The target is small ribosomal subunit protein bS6 from Chloroflexota: MREYELTYIVRPDIDDEAVATVASRVEQTITANGGRVLKSTSWGKRRLAYPIRRYNEGTYILLRAEMADRAIREVERQLKLSEDVIRHLLVRVEEPEAAEAAVPPEPPAQPEAPAE

The starting binder is a nanobody, numbered sequentially rather than by an antibody scheme: QVQLQESGGGLVEAGGSLRLSCLGSGLTLSNFFMGWFRQAPGKEREFVASISIINSFTNYADSVKGRFTISRDNAKNTVYLQMSSLKPEDTAVYYCAGIQGGTWSVWGQGTQVTVSS

In silico complex, binder last:
Amino acid sequence: MREYELTYIVRPDIDDEAVATVASRVEQTITANGGRVLKSTSWGKRRLAYPIRRYNEGTYILLRAEMADRAIREVERQLKLSEDVIRHLLVRVEEPEAAEAAVPPEPPAQPEAPAE
Amino acid sequence: QVQLQESGGGLVEAGGSLRLSCLGSGLTLSNFFMGWFRQAPGKEREFVASISIINSFTNYADSVKGRFTISRDNAKNTVYLQMSSLKPEDTAVYYCAGIQGGTWSVWGQGTQVTVSS
């Protein structure tokens, strides 16, 4: 059982109601497989550093959780099969400082158009 | 049948504040993503706000960001919508809802909010 940070990007063309459904499924998969969600935060819609498929932006959701191998496998499977999640990244947290770090864990941090 | 019961609606002046409550009856709300929707006469029901199983993930419609706050009190099995800086456009029936089985499938009966000029 270790602490992980999951970042996943939801396609921008679904409404807020559907975003909540996606987030609910991720959290439920973690808890159903013996994990514990510590924090979940939305960074909102952001422009992507490069297009993914046809999308130039996406809704970033950051989540911290304690998971063992089963929960990790099921979350990865869910995210790979989801039609609404266009990208995800799961990173093991090596030290508690990652949880307290005020500096964002670095999604592409350009909430404005990257055309500058 | 009715597992969510809204309260706290009423008549309020523009610029005023109001707090809606959603009580779970036979349903433990701490296990679910919860949310608020609203429907004005002749319009489609629209999303207002949602809150995750843990209180740190909240999501708001653009039309209410900065004015409305969703929260929950799991000890009281209750979800709240604090509404501030109310506008006549906020006049609607407000519904509490929960995600069950991966969809918004649990609904209250609604509470009327009327914002006068």
């Amino acid at each position: 059982m270790r602490e992980y940070e999951l970042t996943y990007i939801v396609r921008p063309d679904i409404d807020d109601e559907a975003v909540a459904t996606v987030a609910s499924r991720v959290e439920q998969t973690i808890t159903a497989n013996g994990g514990r969600v510590l924090k979940s935060t939305s960074w909102g819609k952001r422009r992507l550093a490069y297009p993914i498929r046809r999308y130039n932006e996406g809704t970033y959701i950051l989540l911290r959780a304690e998971m063992a191998d089963r929960a990790i496998r099921e979350v990865e499977r869910q995210l790979k099969l989801s039609e609404d999640v266009i990208r995800h990244l799961l990173v093991r947290v090596e030290e508690p400082e990652a949880a307290e770090a005020a500096v964002p864990p670095e999604p592409p941090a350009q909430p404005e158009a990257p055309a500058e | 049948q009715v597992q969510l019961q809204e309260s706290g609606g009423g008549l309020v002046e523009a610029g005023g504040s109001l707090r809606l409550s959603c009580l779970g009856s036979g349903l433990t709300l701490s296990n679910f993503f919860m949310g608020w929707f609203r429907q004005a006469p002749g319009k489609e029901r629209e999303f207002v706000a949602s809150i995750s199983i843990i209180n740190s993930f909240t999501n708001y419609a653009d039309s209410v960001k900065g004015r409305f706050t969703i929260s929950r009190d799991n000890a009281k099995n209750t979800v709240y919508l604090q509404m501030s800086s109310l506008k006549p456009e906020d006049t609607a029936v407000y519904y509490c809802a929960g995600i069950q089985g991966g969809t918004w499938s649990v609904w209250g009966q609604g509470t009327q909010v009327t914002v006068s000029s």

The site spans a helical stretch of the target, from Asp16 to Gln28, and strand residues Val37, Lys39 to Ser42, and Ile61. All complexes here are computer models, so every structure and outcome is predicted rather than measured. Each swap is made in the binder, on the best design so far, and the residues it touches belong to the target.

What's the verdict on p.Phe57Thr, in CDR2, where the ring rests against Ala23, Ser40, Thr41, Ser42 and Ile61, and the backbone hydrogen-bonds with Ser40? Unfavorable: predicted binding is far weaker. The model finds no reliable placement for the binder. Threonine is probably too small to bridge helix and strands.

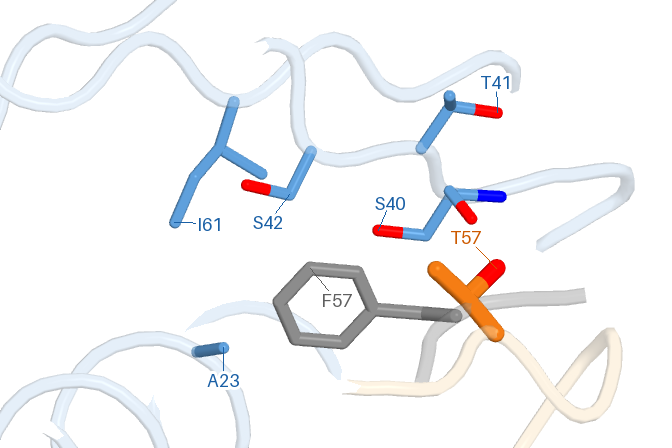
The p.Phe57Thr variant is laid onto the earlier pose near Ala23, Ser40 and Ile61, with the old side chain gray, the new one orange and target residues blue. Throughout, dashed lines are the polar contacts of just the one model drawn; the description keeps to bonds found in a majority of the models.

What does p.Ile99Leu do to affinity, given that this CDR3 isoleucine lies against Ser24? It lowers predicted affinity, and the pose becomes uncertain. The two side chains are the same size, which suggests that the position of the branch matters.

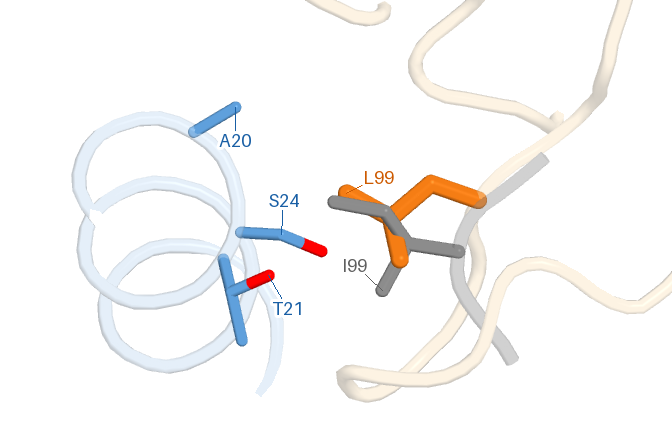
Here p.Ile99Leu appears with Ala20, Thr21 and Ser24.

Would you expect p.Phe33Asn to keep, gain or lose binding, when it removes a CDR1 ring covering Ala23, Ser24 and Glu27? It is predicted to lose a great deal, and no dependable complex emerges. Asparagine apparently offers nothing that makes up for the lost packing.

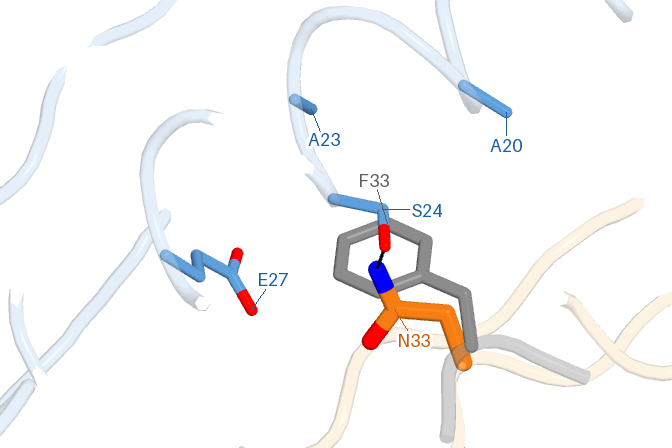
The swap p.Phe33Asn is drawn with Ala23, Ser24 and Glu27.

Do p.Ser52Tyr, p.Asn59His and p.Gly102Tyr together impair binding? In CDR2, Ser52 grazes Glu27 and Asn59 leans on Asp16, while Gly102 in CDR3 skims Thr21 and Arg25. Yes, predicted binding is severely impaired, with no settled pose. Three new rings may crowd the interface, but none can be singled out.

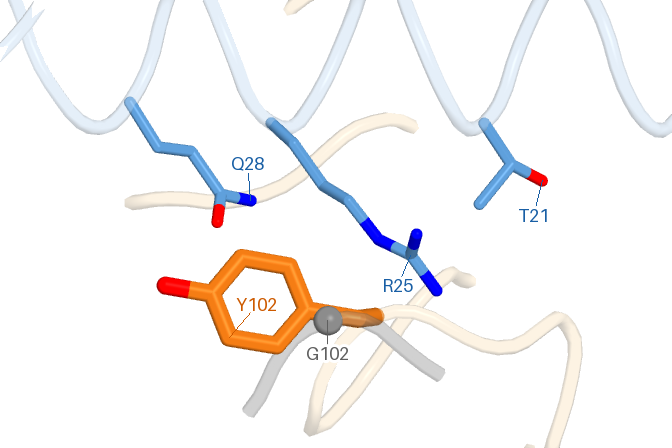
This view shows p.Gly102Tyr with Thr21, Arg25 and Gln28.

What's the verdict on p.Ser50Gly, at a CDR2 serine that only brushes Ala20? Indifferent: no real change is predicted, and the swap is not kept. Glycine makes no lasting contact, while the binder's Phe47 gains Ala20 and its Phe33 loses Glu27. These small shifts may cancel.

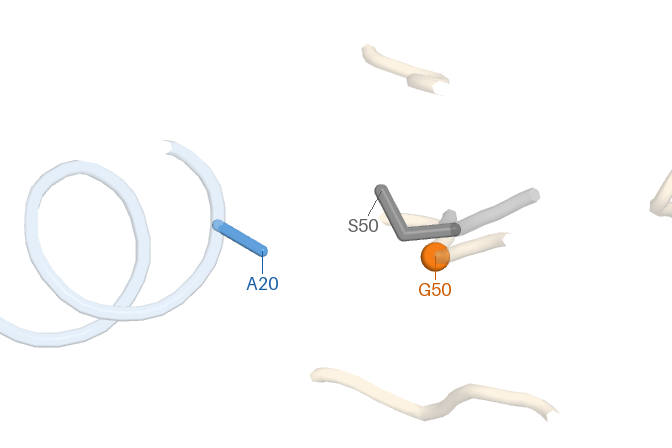
The swap p.Ser50Gly is shown beside Ala20.

What happens to affinity with p.Trp104Phe, where the CDR3 tryptophan presses against Glu17? Predicted affinity falls sharply, and the binder cannot be placed with confidence. Phenylalanine is aromatic too, so the larger ring or its hydrogen-bonding NH may be what counts.

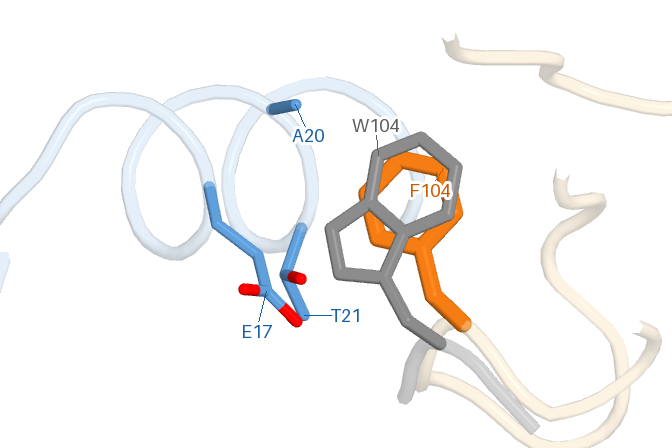
Here p.Trp104Phe appears with Glu17, Ala20 and Thr21.

Will a design combining p.Phe33Leu, p.Ile54Tyr and p.Ser56Leu keep, gain or lose binding? Phe33 covers the helix, and in CDR2, Ile54 touches Val37 and Lys39 while Ser56 hydrogen-bonds to the Ser40 backbone. It is expected to lose heavily and has no trustworthy pose. Leucine lacks the serine's hydroxyl, though any of the swaps could be responsible.

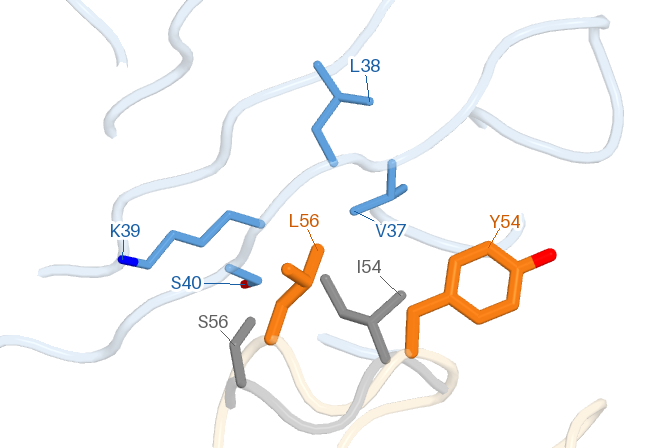
The swaps p.Ile54Tyr and p.Ser56Leu are laid onto the earlier pose beside Val37 to Ser40.

Does p.Phe57His, which puts a different ring between Ala23 and the strands, impair binding? Yes, predicted binding is impaired and the pose is doubtful. The setback is milder than with threonine, suggesting that a ring helps but a larger, nonpolar one fits better.

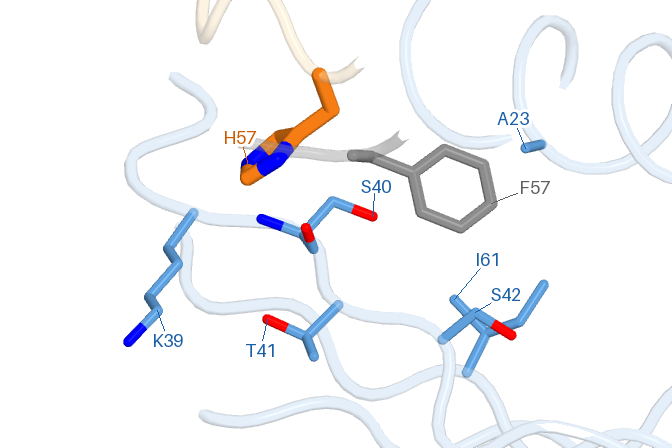
This view shows p.Phe57His with Ala23, Lys39 to Ser42, and Ile61.

What's the verdict on p.Asn59Gln, which lengthens the amide side chain resting on Asp16? Favorable: stronger binding is predicted, and this becomes the best design so far. Glutamine hydrogen-bonds to the Asp16 backbone and touches Val19, and the binder's Ile99 gains Thr21. One extra methylene seems to bring the amide within reach.

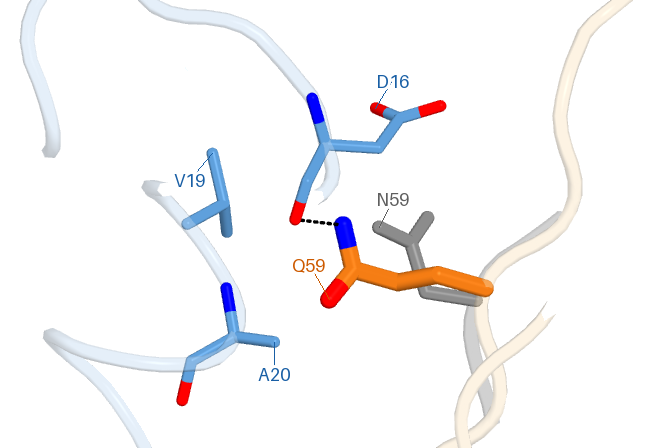
The swap p.Asn59Gln is drawn with Asp16, Val19 and Ala20.

What does p.Ile54Ser do to affinity, with the isoleucine now lying along Val37, Leu38 and Lys39? It raises predicted affinity and is carried forward. Serine only grazes Glu27, Val37, Lys39 and Ser40, but the binder's Ser56 now rests on Lys39. Less bulk may let the loop settle against the strand.

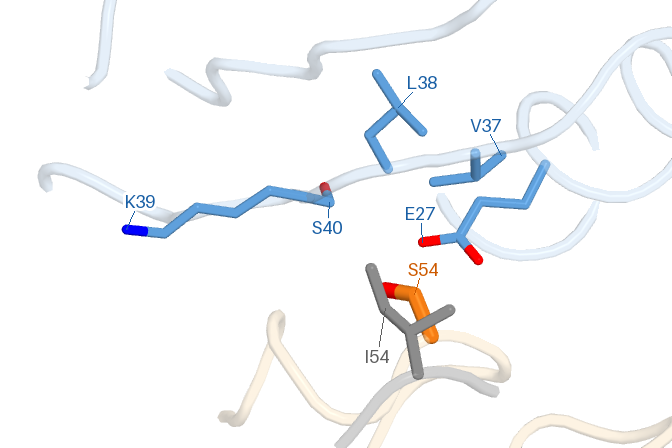
Here p.Ile54Ser appears with Glu27 and Val37 to Ser40.

Should p.Trp104His keep, gain or lose binding, now that the tryptophan touches Glu17 and Ala20 and hydrogen-bonds to the Glu17 backbone? A large loss is predicted, with no reliable pose. Histidine offers an NH and phenylalanine a nonpolar face, but the site seems to need tryptophan's combination of both, or its reach.

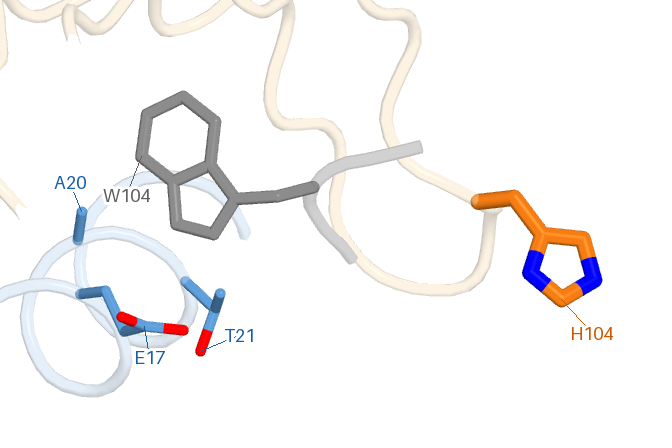
The p.Trp104His variant is laid onto the earlier pose near Glu17, Ala20 and Thr21.

Does p.Ser56Lys impair binding, where serine touches Lys39 and bonds to the Ser40 backbone? Yes, modelled binding is weaker. Lysine lies against Leu38 and Lys39, but the serine's hydrogen bond disappears, as does the backbone bond from the binder's Phe57 to Ser40. The short hydroxyl probably helps align the loop with the strand.

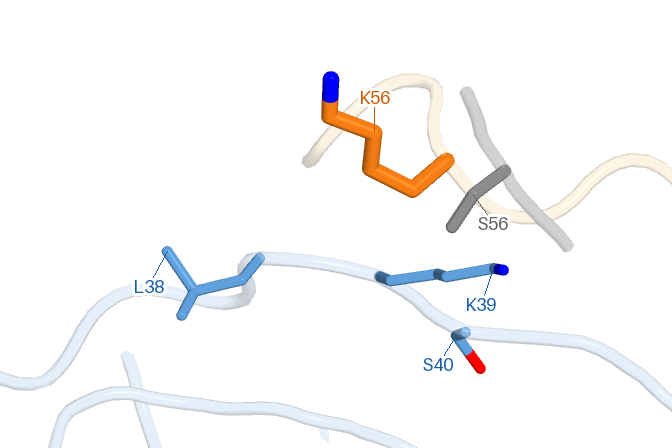
This view shows p.Ser56Lys with Leu38, Lys39 and Ser40.

What's the verdict on p.Ile99Thr, with the isoleucine now spanning Ala20, Thr21 and Ser24? Unfavorable: predicted binding is much weaker. Threonine merely brushes Ser24. The binder's Gln59 and Trp104 lose their hydrogen bonds to the target backbone, and Trp104 loses Ala20, although Phe47 gains it. Isoleucine's nonpolar bulk, as well as its shape, seems to steady the wider interface.

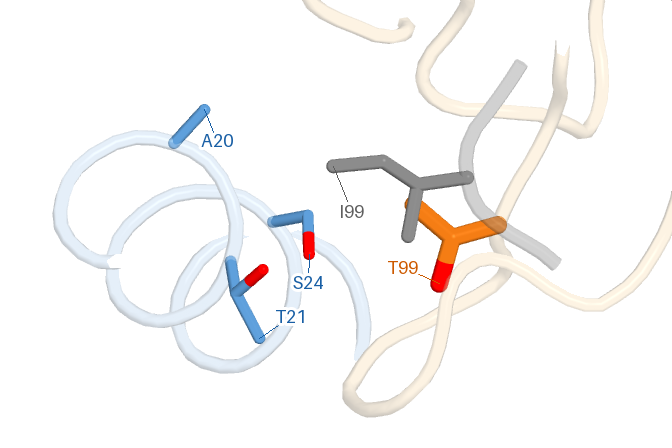
The swap p.Ile99Thr is drawn with Ala20, Thr21 and Ser24.

How does affinity respond to p.Phe33Tyr, which adds a hydroxyl to the ring over Ala20, Ala23, Ser24 and Glu27? Predicted affinity drops. Tyrosine keeps those contacts and adds a hydrogen bond to Glu27, so the contacts do not explain the loss.

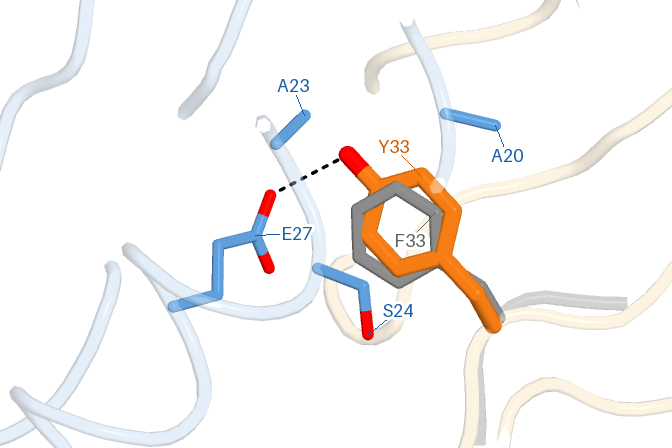
Here p.Phe33Tyr appears with Ala20, Ala23, Ser24 and Glu27.

Would p.Phe57Met, p.Ile99Trp and p.Gly102Ser together keep, gain or lose binding? They replace the ring bridging helix and strands, the isoleucine on the helix, and the glycine near Thr21 and Arg25. A steep loss is expected, and no convincing pose remains. The first two positions have already proved sensitive, but the blame cannot be divided.

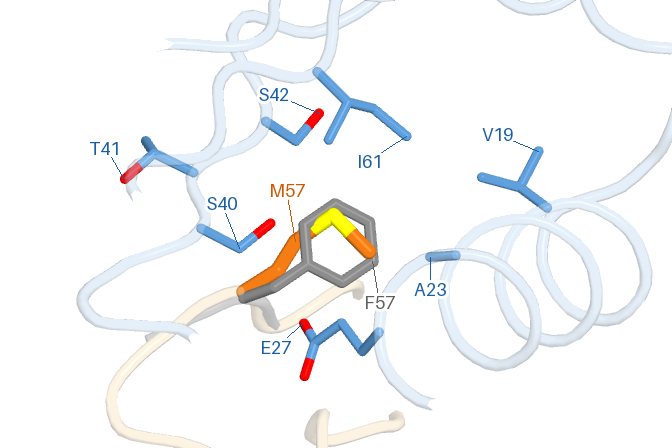
The swap p.Phe57Met is laid onto the earlier pose among Val19, Ala23, Ser40 and Ile61.

Do p.Ile53Gln, p.Thr58Ile and p.Thr103Arg impair binding? In CDR2, Ile53 skims Glu27 and Gln28 and Thr58 has no regular partner, while Thr103 in CDR3 grazes Thr21. No, predicted binding improves, and all three are carried forward. The new residues touch the target just as little, so the contacts neither explain the gain nor credit any one swap.

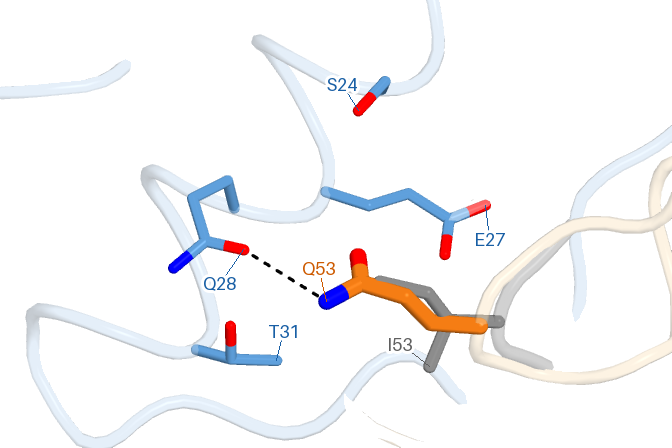
This view shows p.Ile53Gln with Ser24, Glu27, Gln28 and Thr31.

What's the verdict on p.Phe33Tyr in this updated design, where the ring still covers Ala20, Ala23, Ser24 and Glu27? Unfavorable: weaker binding is again predicted, despite the same added bond to Glu27. One possibility is that the bond does not repay the cost of taking these polar groups out of water.

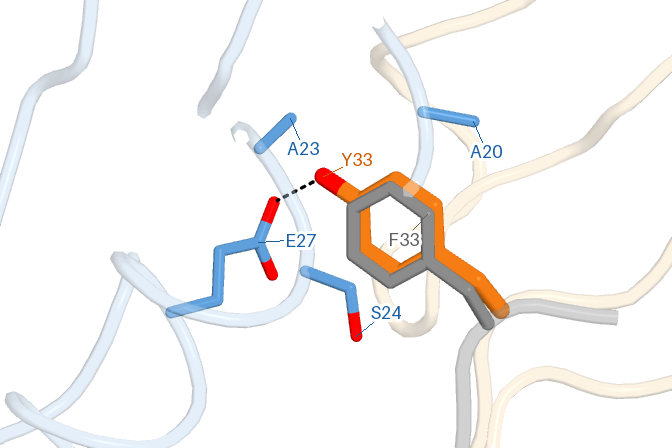
The swap p.Phe33Tyr is drawn in the updated design with Ala20, Ala23, Ser24 and Glu27.

What do p.Phe33Val, p.Gln53Pro and p.Gly102Val do to affinity? Phe33 lies on the helix, Gln53 brushes Glu27 and Gln28, and Gly102 skims Thr21 and Arg25. They lower predicted affinity greatly and leave the pose unresolved. Adding proline and removing glycine can each strain a loop, but no single cause is isolated.

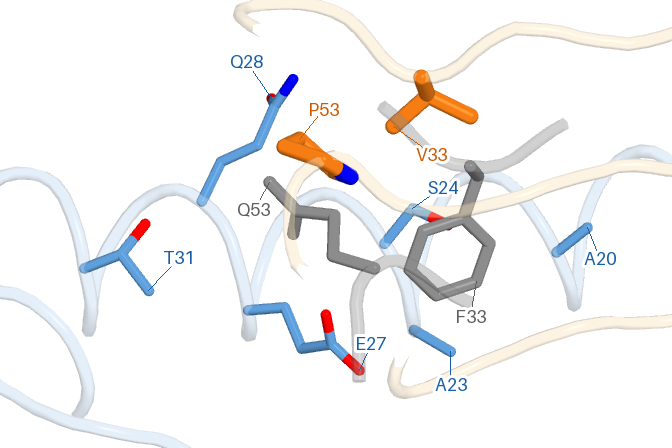
Here p.Phe33Val and p.Gln53Pro appear with Ala23, Ser24, Glu27 and Gln28.

Is p.Phe33Ser likely to keep, gain or lose binding, as it removes the ring from Ala20, Ala23, Ser24 and Glu27? It is predicted to gain, and it is kept. Serine hydrogen-bonds to Ser24. The binder's Ser52 now bonds to Glu27, and its Gln53 to both the backbone and side chain of Ser24. A small hydroxyl seems to make room for a polar network. Asparagine was tried before Gln53 and the other kept swaps arrived, so either its shape or its surroundings could explain the difference.

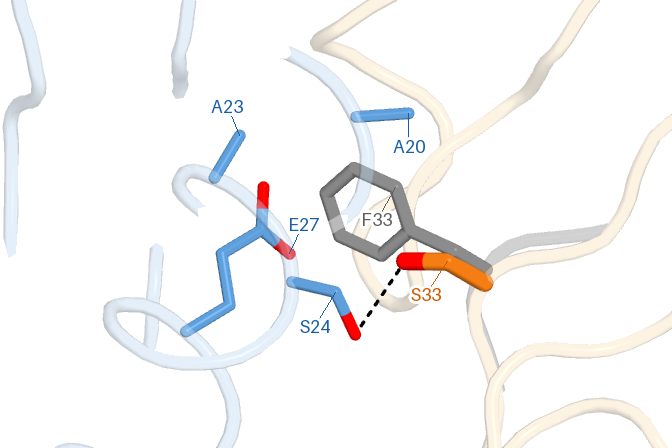
This view shows p.Phe33Ser with Ala20, Ala23, Ser24 and Glu27.

That design is the best overall, with a confidently modelled interface and far better predicted binding than the start. It carries p.Phe33Ser, p.Ile53Gln, p.Ile54Ser, p.Thr58Ile, p.Asn59Gln and p.Thr103Arg: QVQLQESGGGLVEAGGSLRLSCLGSGLTLSNFSMGWFRQAPGKEREFVASISQSNSFIQYADSVKGRFTISRDNAKNTVYLQMSSLKPEDTAVYYCAGIQGGRWSVWGQGTQVTVSS

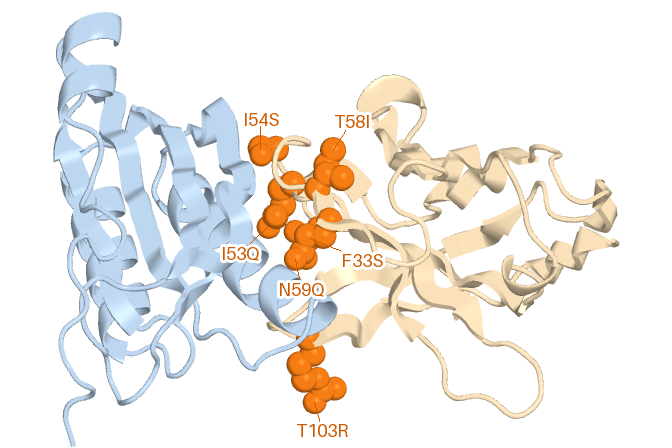
The whole final complex shows the target in pale blue and the binder in pale orange, with side chains that differ from the start as orange spheres.

For this target, the predictions favor three nonpolar anchors on the binder: Phe57 between helix and strands, Ile99 on Ala20, Thr21 and Ser24, and Trp104 on Glu17 and Ala20. Framework residues Phe37 and Phe47 also rest on Glu17, though neither was varied.

Around these anchors, the predictions favor polar side chains of suitable length. The binder's Gln59 reaches the Asp16 backbone and its Ser56 bonds to the Ser40 backbone. Its Ser33 and Gln53 bond to Ser24, and its Ser52 and Ser54 to Glu27. They argue against replacing the anchors even with close relatives, against lysine at binder position 56, and against tyrosine or, at least in the starting design, asparagine at position 33.